Mutating a minibinder against an NAD(P)-binding domain-containing protein

The target was an NAD(P)-binding domain-containing protein: MKLCIFGATGRTGEELVLQSLEKKYSVIAYVRHPDKLTHRDQITVVTGELNDIDKMASAMKDCDAVLVALGNPVSNSSGKLFALAIPNIIEAMDKARVKRLISLSALGVGATYENTRYPYRMGAKGFLKGNFADHEAGEKQLPSSDLDWTTIHPGPLFNGERSENPLVRDAASGYKMPGAPRTNRADVAKVMLQIIDDPQTYMKQLIMCSKQDDCF

The starting binder was: HPMARFFTAMARELRKSEKQTTDPKELKGLSDFIEALQNWLDSGLDPDKLKEVIAAFGRLLDVLFDV

A model of the two together, with the target as the first chain:
């Protein structure tokens, strides 16, 4: 497979690159700051901005899928990263004739708010509200697109090893996540790579966590 | 007090998560929030200590949603 990865300099993006190389996939990393990349000698690096639609389209040409692991600090509550980037990525993918999109979101964004429990739900209403509104503003463009899109909605992110069987559910099932879920960034990357060629995930919002006991 | 029972249960689950955590930033964020939460609980839910709970929670979320 040939993958175009956005957010490859982030912690989850590093796992995506690492796990893609383990699978012998070709990686195109589209980044603003290439100095922060690991494994640069094993991947193709394209430096550019998220508003450069033609450059993004050129970078993703002949790719099998586009993976988005972009992040904005929670403290930047007025940020519009996803509100801008997701529509631009959709347009670039249409130009490049690439259909498969897997975009990293968060548990509690949009309809996935109904999949939360307390105490996590308090964060979604409070500190996370601005970040989640940005995600939703961008992601609401996906259903009207011509893409085979999936959004991944993990709970709180931790560094840790991949687990054997991360919990993954269709948000539309109504499944309620634990009130204090724990999600390893390595499992987010594992799930994103697993679902690339799974049509059952097309046009779905998937909620996930790394499996753990929960008393809530 | 039902609120105290809820946050005591939360602190217990966070301590379990803390024991699984090796990343220094995540560990500090969890430890700081657990400490602030416990201090607030021990004070009988003193409103003056709630400010520290809220601040520590915000810092924890910054760490745990750093994609």
């Amino acid at each position: 497979m040939k993958l175009c990865i956005f957010g490859a300099t982030g912690r989850t993006g590093e796992e995506l690159v690492l796990q893609s190389l383990e699978k012998k996939y070709s990686v195109i990393a589209y980044v603003r700051h290439p100095d922060k990349l690991t494994h640069r000698d094993q991947i193709t690096v394209v430096t550019g901005e998220l508003n450069d639609i033609d450059k993004m389209a050129s970078a993703m040409k002949d790719c099998d899928a586009v993976l988005v692991a972009l992040g904005n600090p929670v403290s930047n509550s007025s940020g519009k990263l996803f509100a801008l980037a997701i529509p631009n990525i959709i347009e670039a993918m249409d130009k490049a004739r690439v259909k498969r999109l897997i975009s990293l979101s968060a548990l509690g964004v949009g309809a996935t708010y109904e999949n939360t429990r307390y105490p996590y739900r308090m964060g979604a209403k409070g500190f996370l509200k601005g970040n989640f509104a940005d995600h939703e503003a961008g992601e609401k463009q996906l259903p009207s697109s011509d893409l085979d899109w999936t959004t991944i909605h993990p709970g709180p992110l931790f560094n840790g090893e991949r687990s054997e069987n991360p919990l993954v559910r269709d948000a539309a099932s109504g499944y309620k996540m634990p009130g204090a879920p724990r999600t390893n960034r390595a499992d987010v990357a594992k799930v994103m790579l697993q679902i690339i060629d799974d049509p059952q995930t097309y046009m779905k919002q998937l909620i996930m966590c790394s499996k753990q006991d929960d008393c809530f | 007090h039902p609120m105290a029972r809820f946050f005591t249960a939360m602190a217990r689950e966070l301590r379990k998560s803390e024991k699984q955590t090796t990343d220094p930033k995540e560990l500090k964020g969890l430890s700081d929030f657990i400490e602030a939460l416990q201090n607030w609980l021990d004070s009988g839910l003193d409103p003056d200590k709630l400010k520290e709970v809220i601040a520590a929670f915000g810092r924890l979320l910054d760490v745990l949603f750093d994609v």

Every structure and every change in binding described here was predicted, not measured.

The first mutant was Phe7→His + Glu26→Asn. Phe7 had no stable partner, while Glu26 touched the target's Phe158, hydrogen-bonded to its Asn159 backbone and formed a salt bridge with its Arg185. The predicted interface was far less stable, so the starting binder remained the parent. His7 bonded to target Tyr118, but the shorter, neutral Asn26 only grazed its surroundings, probably the greater effect.

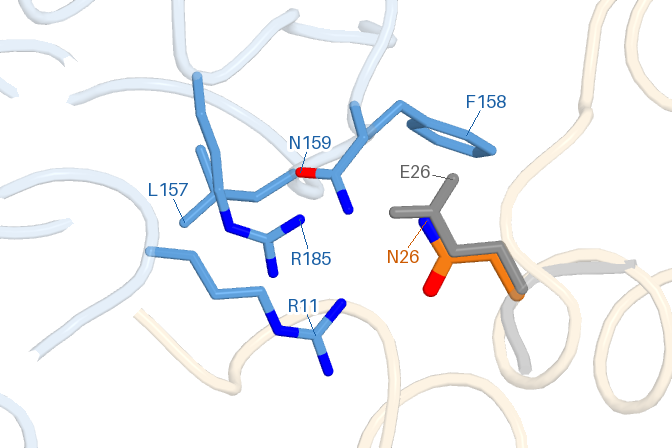
Glu26→Asn near target Phe158, Asn159 and Arg185, with the old side chain gray, the new one orange and target residues blue. The close-ups each come from a single predicted structure, whose polar contacts are dashed; a bond that most other predictions lack is treated as absent in the text.

Phe6→Gln + Asp62→Ser replaced a ring lying against target Tyr118, Pro119 and Phe216, and an acid bonded to the target's Ser75 backbone. The model suggested much lower affinity. Gln6 kept only Pro119, and Ser62 rested on target Val74 without the bond. Either loss could have contributed.

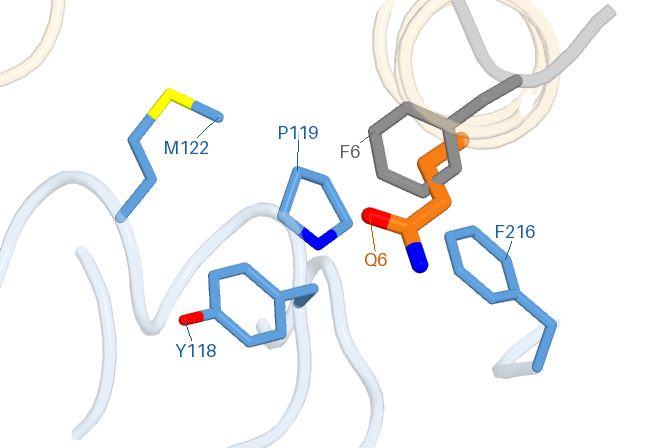
Phe6→Gln beside target Tyr118, Pro119 and Phe216.

Next came Gln20→Ile + Leu61→Tyr + Val63→Leu + Leu64→Glu. The backbones of Gln20 and Val63 bonded to target Arg182 and Arg185, respectively. Leu61 covered target Phe127 and Leu128, and Leu64 covered target Pro156 and Phe158. Predicted binding fell sharply. The mutant could not be placed reliably, though a charge at position 64 would plausibly suit those nonpolar rings poorly.

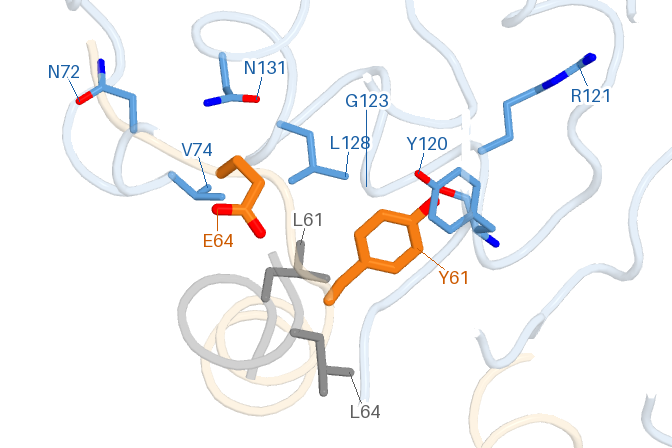
Leu64→Glu + Leu61→Tyr, overlaid on the parent's pose, near target Val74, Tyr120 and Leu128.

Ser17→Leu + Asp62→His changed residues that hydrogen-bonded to target Arg182 and Ser75, respectively. This mutant was severely impaired in predicted binding. Leu17 leaned on target Phe158 and Arg182, and His62 on target Val74, but this packing apparently could not replace the hydrogen bonds.

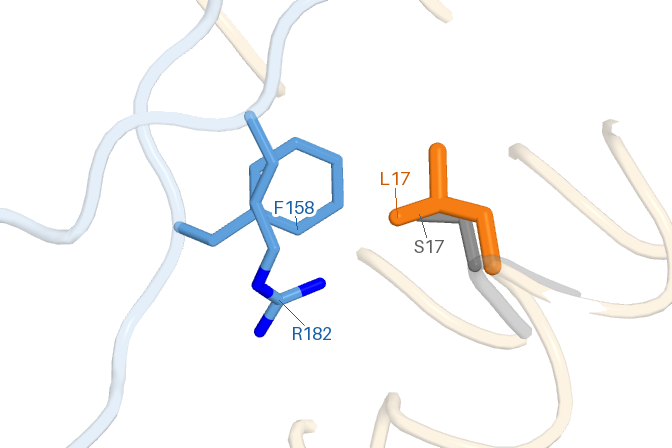
Ser17→Leu with target Phe158 and Arg182.

In Ala9→Met + Ser17→Asp + Phe65→Trp + Asp66→Gln, the original Ala9, Ser17 and Asp66 engaged target Phe216, Arg182 and Arg11, respectively. Phe65 sat among target Val74, Tyr120, Leu128, Phe132 and Pro156. The modelled interface was much less stable. Asp17 gained a salt bridge to Arg182, but Gln66 lost the one to Arg11, and Trp65 no longer met Phe132, perhaps because its larger ring fitted poorly.

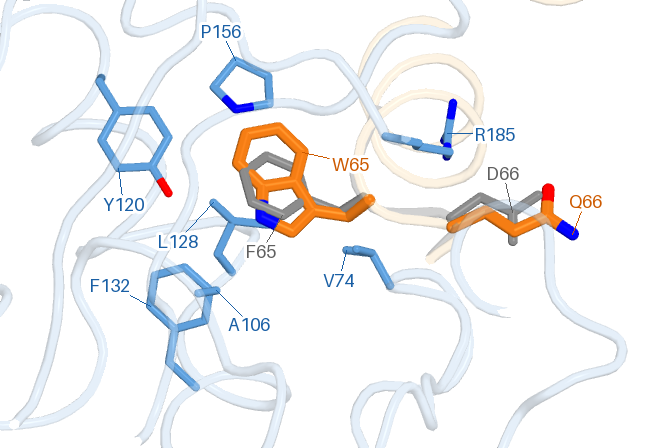
Phe65→Trp + Asp66→Gln among target Tyr120, Phe132 and Arg185.

Lys16→Thr + Phe57→Tyr + Asp62→Lys + Leu64→Arg followed. Lys16 had no regular partner, Phe57 touched target Gly123 and Phe127, Asp62 held target Ser75, and Leu64 lay on target Pro156 and Phe158. The model put affinity far below the parent's. No trustworthy arrangement emerged, although a charge in place of Leu64 was again a suspect.

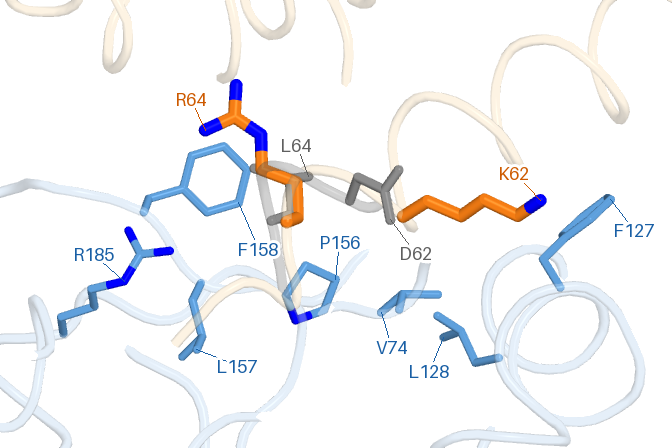
Leu64→Arg + Asp62→Lys near target Val74, Pro156 and Phe158.

Phe6→Tyr + Glu26→Val + Phe65→Met + Asp66→Leu altered the rings touching target Pro119 and Phe132 and the acids paired with target Arg185 and Arg11. Computed binding dropped steeply. The new contacts were uncertain, but removing two salt bridges was a plausible cause.

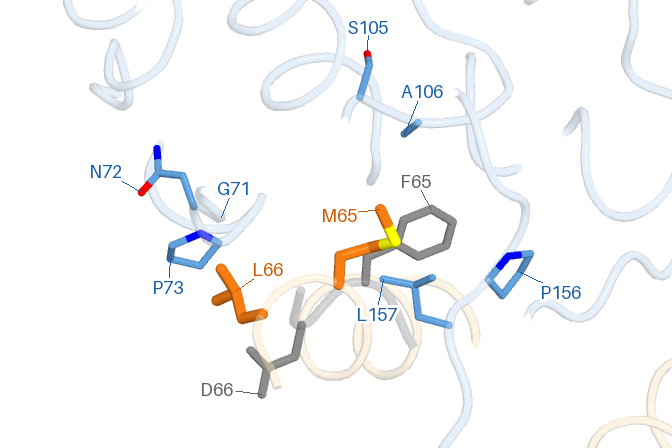
Phe65→Met + Asp66→Leu near target Gly71, Ala106 and Pro156.

Phe6→Tyr + Ala9→Asp + Asp23→Asn + Leu64→Val changed two residues touching target Phe216, an acid bonded to target Asn159, and the leucine on target Pro156 and Phe158. Predicted binding was greatly impaired. Val64 preserved the leucine's contacts, whereas Tyr6 left target Pro119 and bonded to the Tyr118 backbone, and Asp9 and Asn23 scarcely reached the target. The cost may therefore have arisen away from position 64.

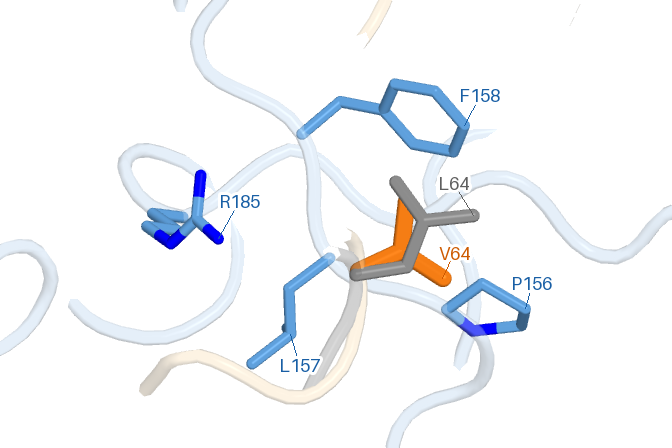
Leu64→Val against target Pro156, Leu157 and Phe158.

In Thr21→Ser + Lys25→Glu, the old threonine bonded to target Arg182, and the lysine sat near the similarly positive target Arg11. The predicted interface was far more stable, and this mutant became the parent. Ser21 only brushed Arg182, but Glu25 formed a salt bridge with Arg11. Binder Phe6 also shifted onto target Met122 and Gly123, and binder Phe7 onto target Phe127. Turning repulsion into attraction was the likeliest benefit, though neither mutation was tried alone.

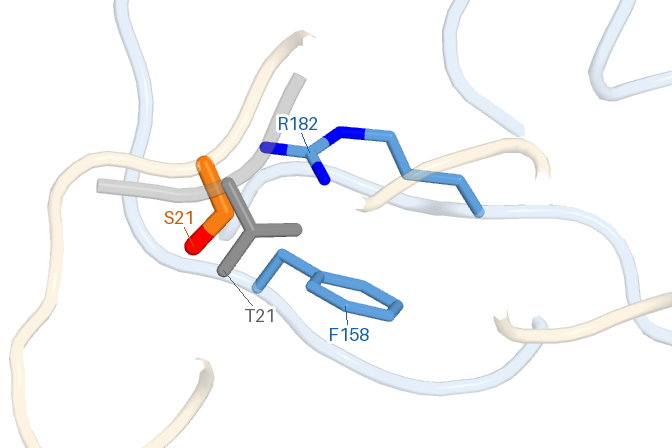
Thr21→Ser beside target Phe158 and Arg182.

Glu13→Asn + Leu14→Glu + Gln20→Glu + Glu26→Met replaced residues whose target partners included Pro119, Pro156, Arg182 and Arg185, in that order. The model suggested far lower affinity than the new parent's. It offered no dependable placement, but putting a charge against Pro156 and removing the Glu26 salt bridge could both have hurt.

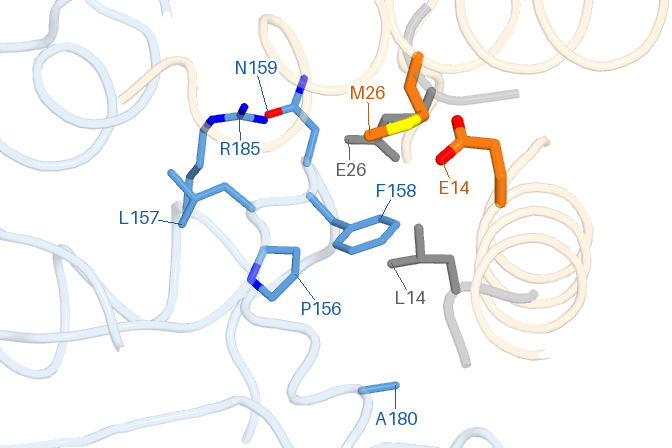
Glu26→Met + Leu14→Glu near target Pro156, Phe158 and Arg185.

The next mutant was Glu18→Met + Ile34→Glu + Asp66→Gly + Val67→Arg. Glu18 and Ile34 made no lasting target contact, and Asp66 paired with target Arg11. Val67 touched target Ala69, Leu70, Gly71 and Leu104, while its backbone bonded to target Arg11 and Thr12. Predicted binding went up, and all four mutations passed into the parent.

Arg67 kept those backbone bonds and added hydrogen bonds to the target's His135 and its Leu70, Leu104 and Ser105 backbones. Met18 reached target Phe158, Glu34 stayed out of the interface, and Gly66 gave up the salt bridge. Arginine's reach and many hydrogen-bond donors probably suited this pocket, although its contribution was not isolated.

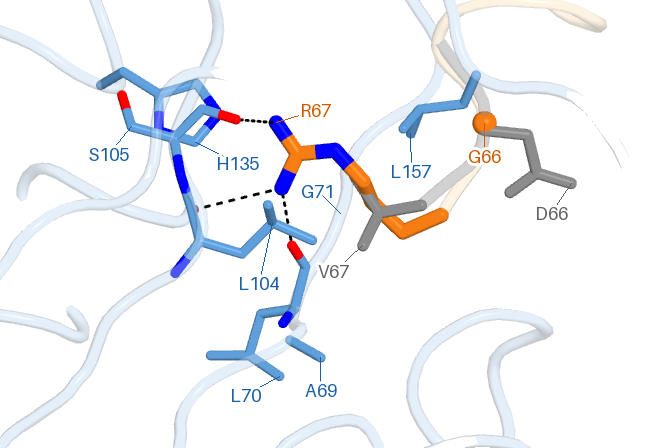
Val67→Arg + Asp66→Gly among target Leu70, Leu104, Ser105 and His135.

In Ala9→Phe + Ser17→Ile, the alanine had touched target Pro119, and the serine had bonded to target Ala180 and Arg182. Relative to the updated parent, predicted binding was badly impaired. Phe9 added target Met122, but binder Phe6 and Met10 lost Pro119, and Ile17 lost the bond to the Ala180 backbone. The added bulk may have displaced the binder's first helix.

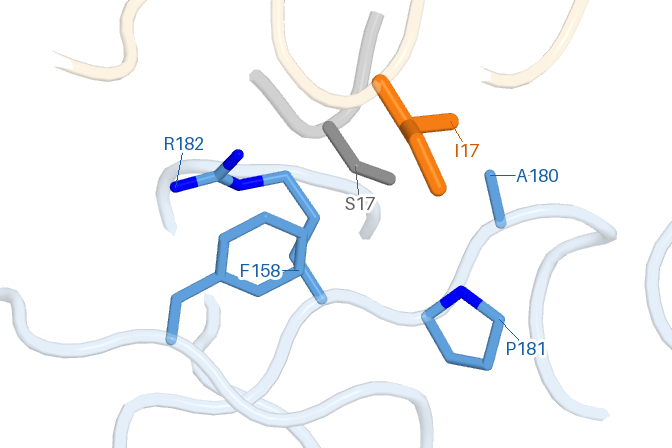
Ser17→Ile beside target Phe158, Ala180 and Arg182.

Leu30→Phe + Trp40→Tyr + Glu52→Ile + Asp62→Glu involved only one interface residue, Asp62, which bonded to target Val74 and Ser75. The modelled interface was about as stable as before, and the parent was retained. Glu62 kept those bonds and also touched target Pro73, while the other three found no stable partner. Either acid apparently served here.

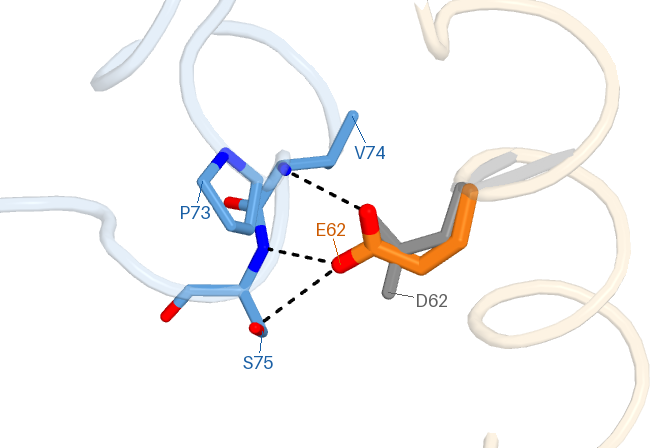
Asp62→Glu alongside target Pro73, Val74 and Ser75.

Then came Arg5→Lys + Glu25→Ala + Glu26→Ile + Arg67→Gln. Arg5 grazed target Tyr118, Glu25 paired with target Arg11, Glu26 bonded to target Asn159, and Arg67 reached target His135. The model indicated much weaker affinity. Lys5 changed little, but Ala25 and Ile26 lost the acids' polar contacts, and Gln67 retained only target Leu104 and Ser105. These losses probably added up.

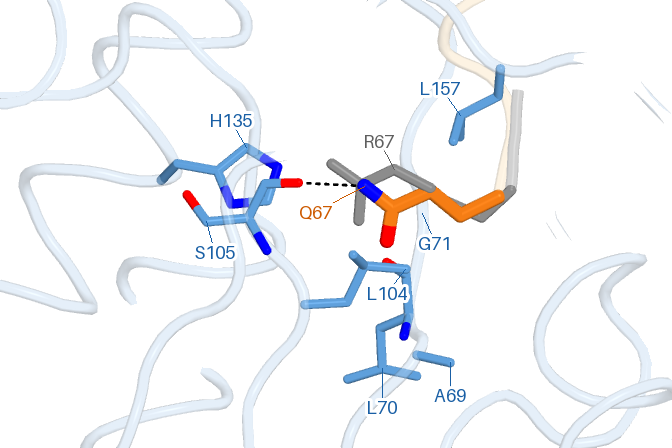
Arg67→Gln among target Leu104, Ser105 and His135.

Glu25→Lys + Glu26→Gln changed just the acids facing target Arg11 and Asn159. Predicted binding went down sharply. Lys25 had no consistent partner, and Gln26 stayed on target Phe158 but bonded to the target's Leu157 backbone instead of Asn159. This supported the inference that the region favors negative charge on the binder.

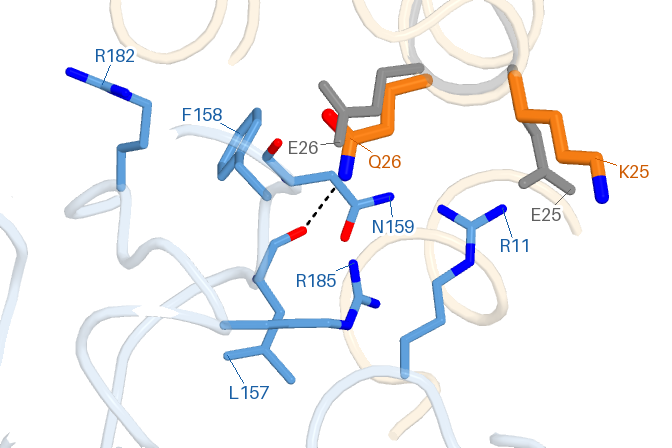
Glu26→Gln + Glu25→Lys near target Arg11, Leu157 and Asn159.

Phe6→Met + Ser17→Ile + Ser21→Trp + Phe57→Trp replaced two rings touching target Phe127 and two serines bonded to target Arg182. The mutant was heavily impaired in computed binding. Its position was unresolved, so crowding where the serines had been was only a possible explanation.

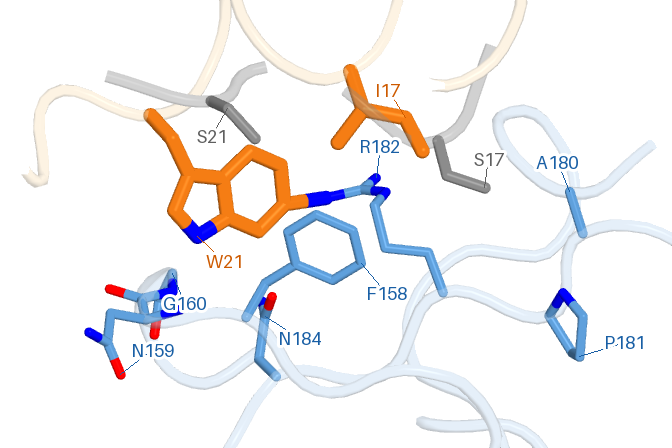
Ser17→Ile + Ser21→Trp near target Phe158, Ala180 and Arg182.

In Arg5→Ile + Phe7→Arg + Glu25→Ser + Phe65→Glu, the old residues respectively skimmed target Tyr118, touched target Phe127, paired with target Arg11 and filled the pocket around target Phe132. The predicted interface was far less stable. No reliable complex showed why, but burying Glu65 among nonpolar residues would probably be costly.

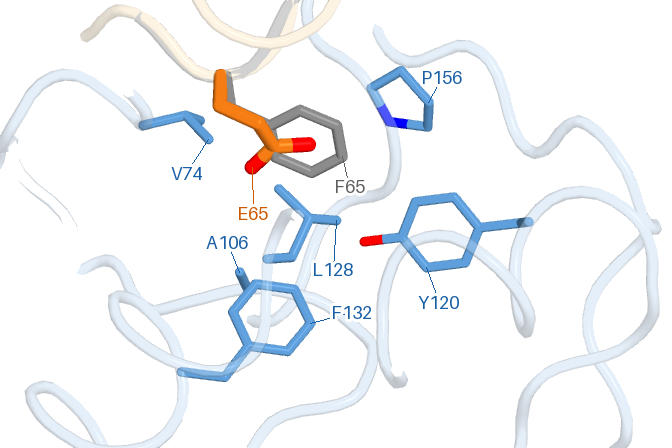
Phe65→Glu among target Tyr120, Leu128 and Phe132.

The best design carried Glu18→Met + Thr21→Ser + Lys25→Glu + Ile34→Glu + Asp66→Gly + Val67→Arg and was predicted to bind far better than the start, with a confidently modelled interface: HPMARFFTAMARELRKSMKQSTDPEELKGLSDFEEALQNWLDSGLDPDKLKEVIAAFGRLLDVLFGR

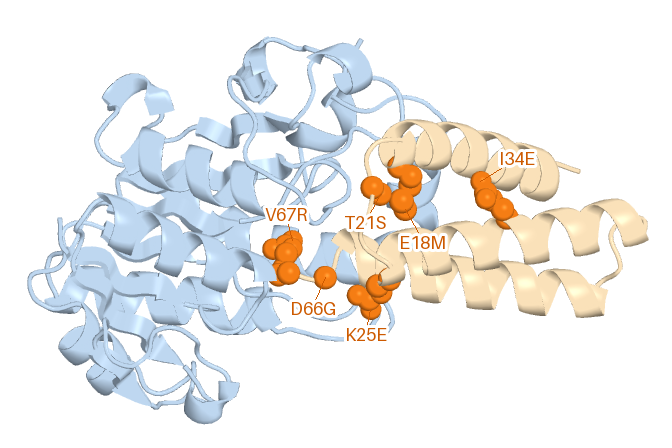
The final complex, with the target pale blue, the binder pale orange and side chains that differ from the start as orange spheres.

Because mutations always came in groups, preferences at single positions remained inferences. The predictions favored nonpolar binder side chains on the target's nonpolar patches: Phe6 by Pro119 and Met122, Phe7, Phe57 and Leu61 on Phe127, Met18 and Leu64 on Phe158, and Phe65 in the Phe132 pocket. Around these, they favored Glu25 facing target Arg11, Glu26 bonding to target Asn159, a small Ser17 by target Ala180, either acid at position 62 by target Ser75, and Arg67 reaching target His135. They argued against positive charge at binder position 25, losing the acid at 26, bulk at 17, and charged side chains at 64 or 65.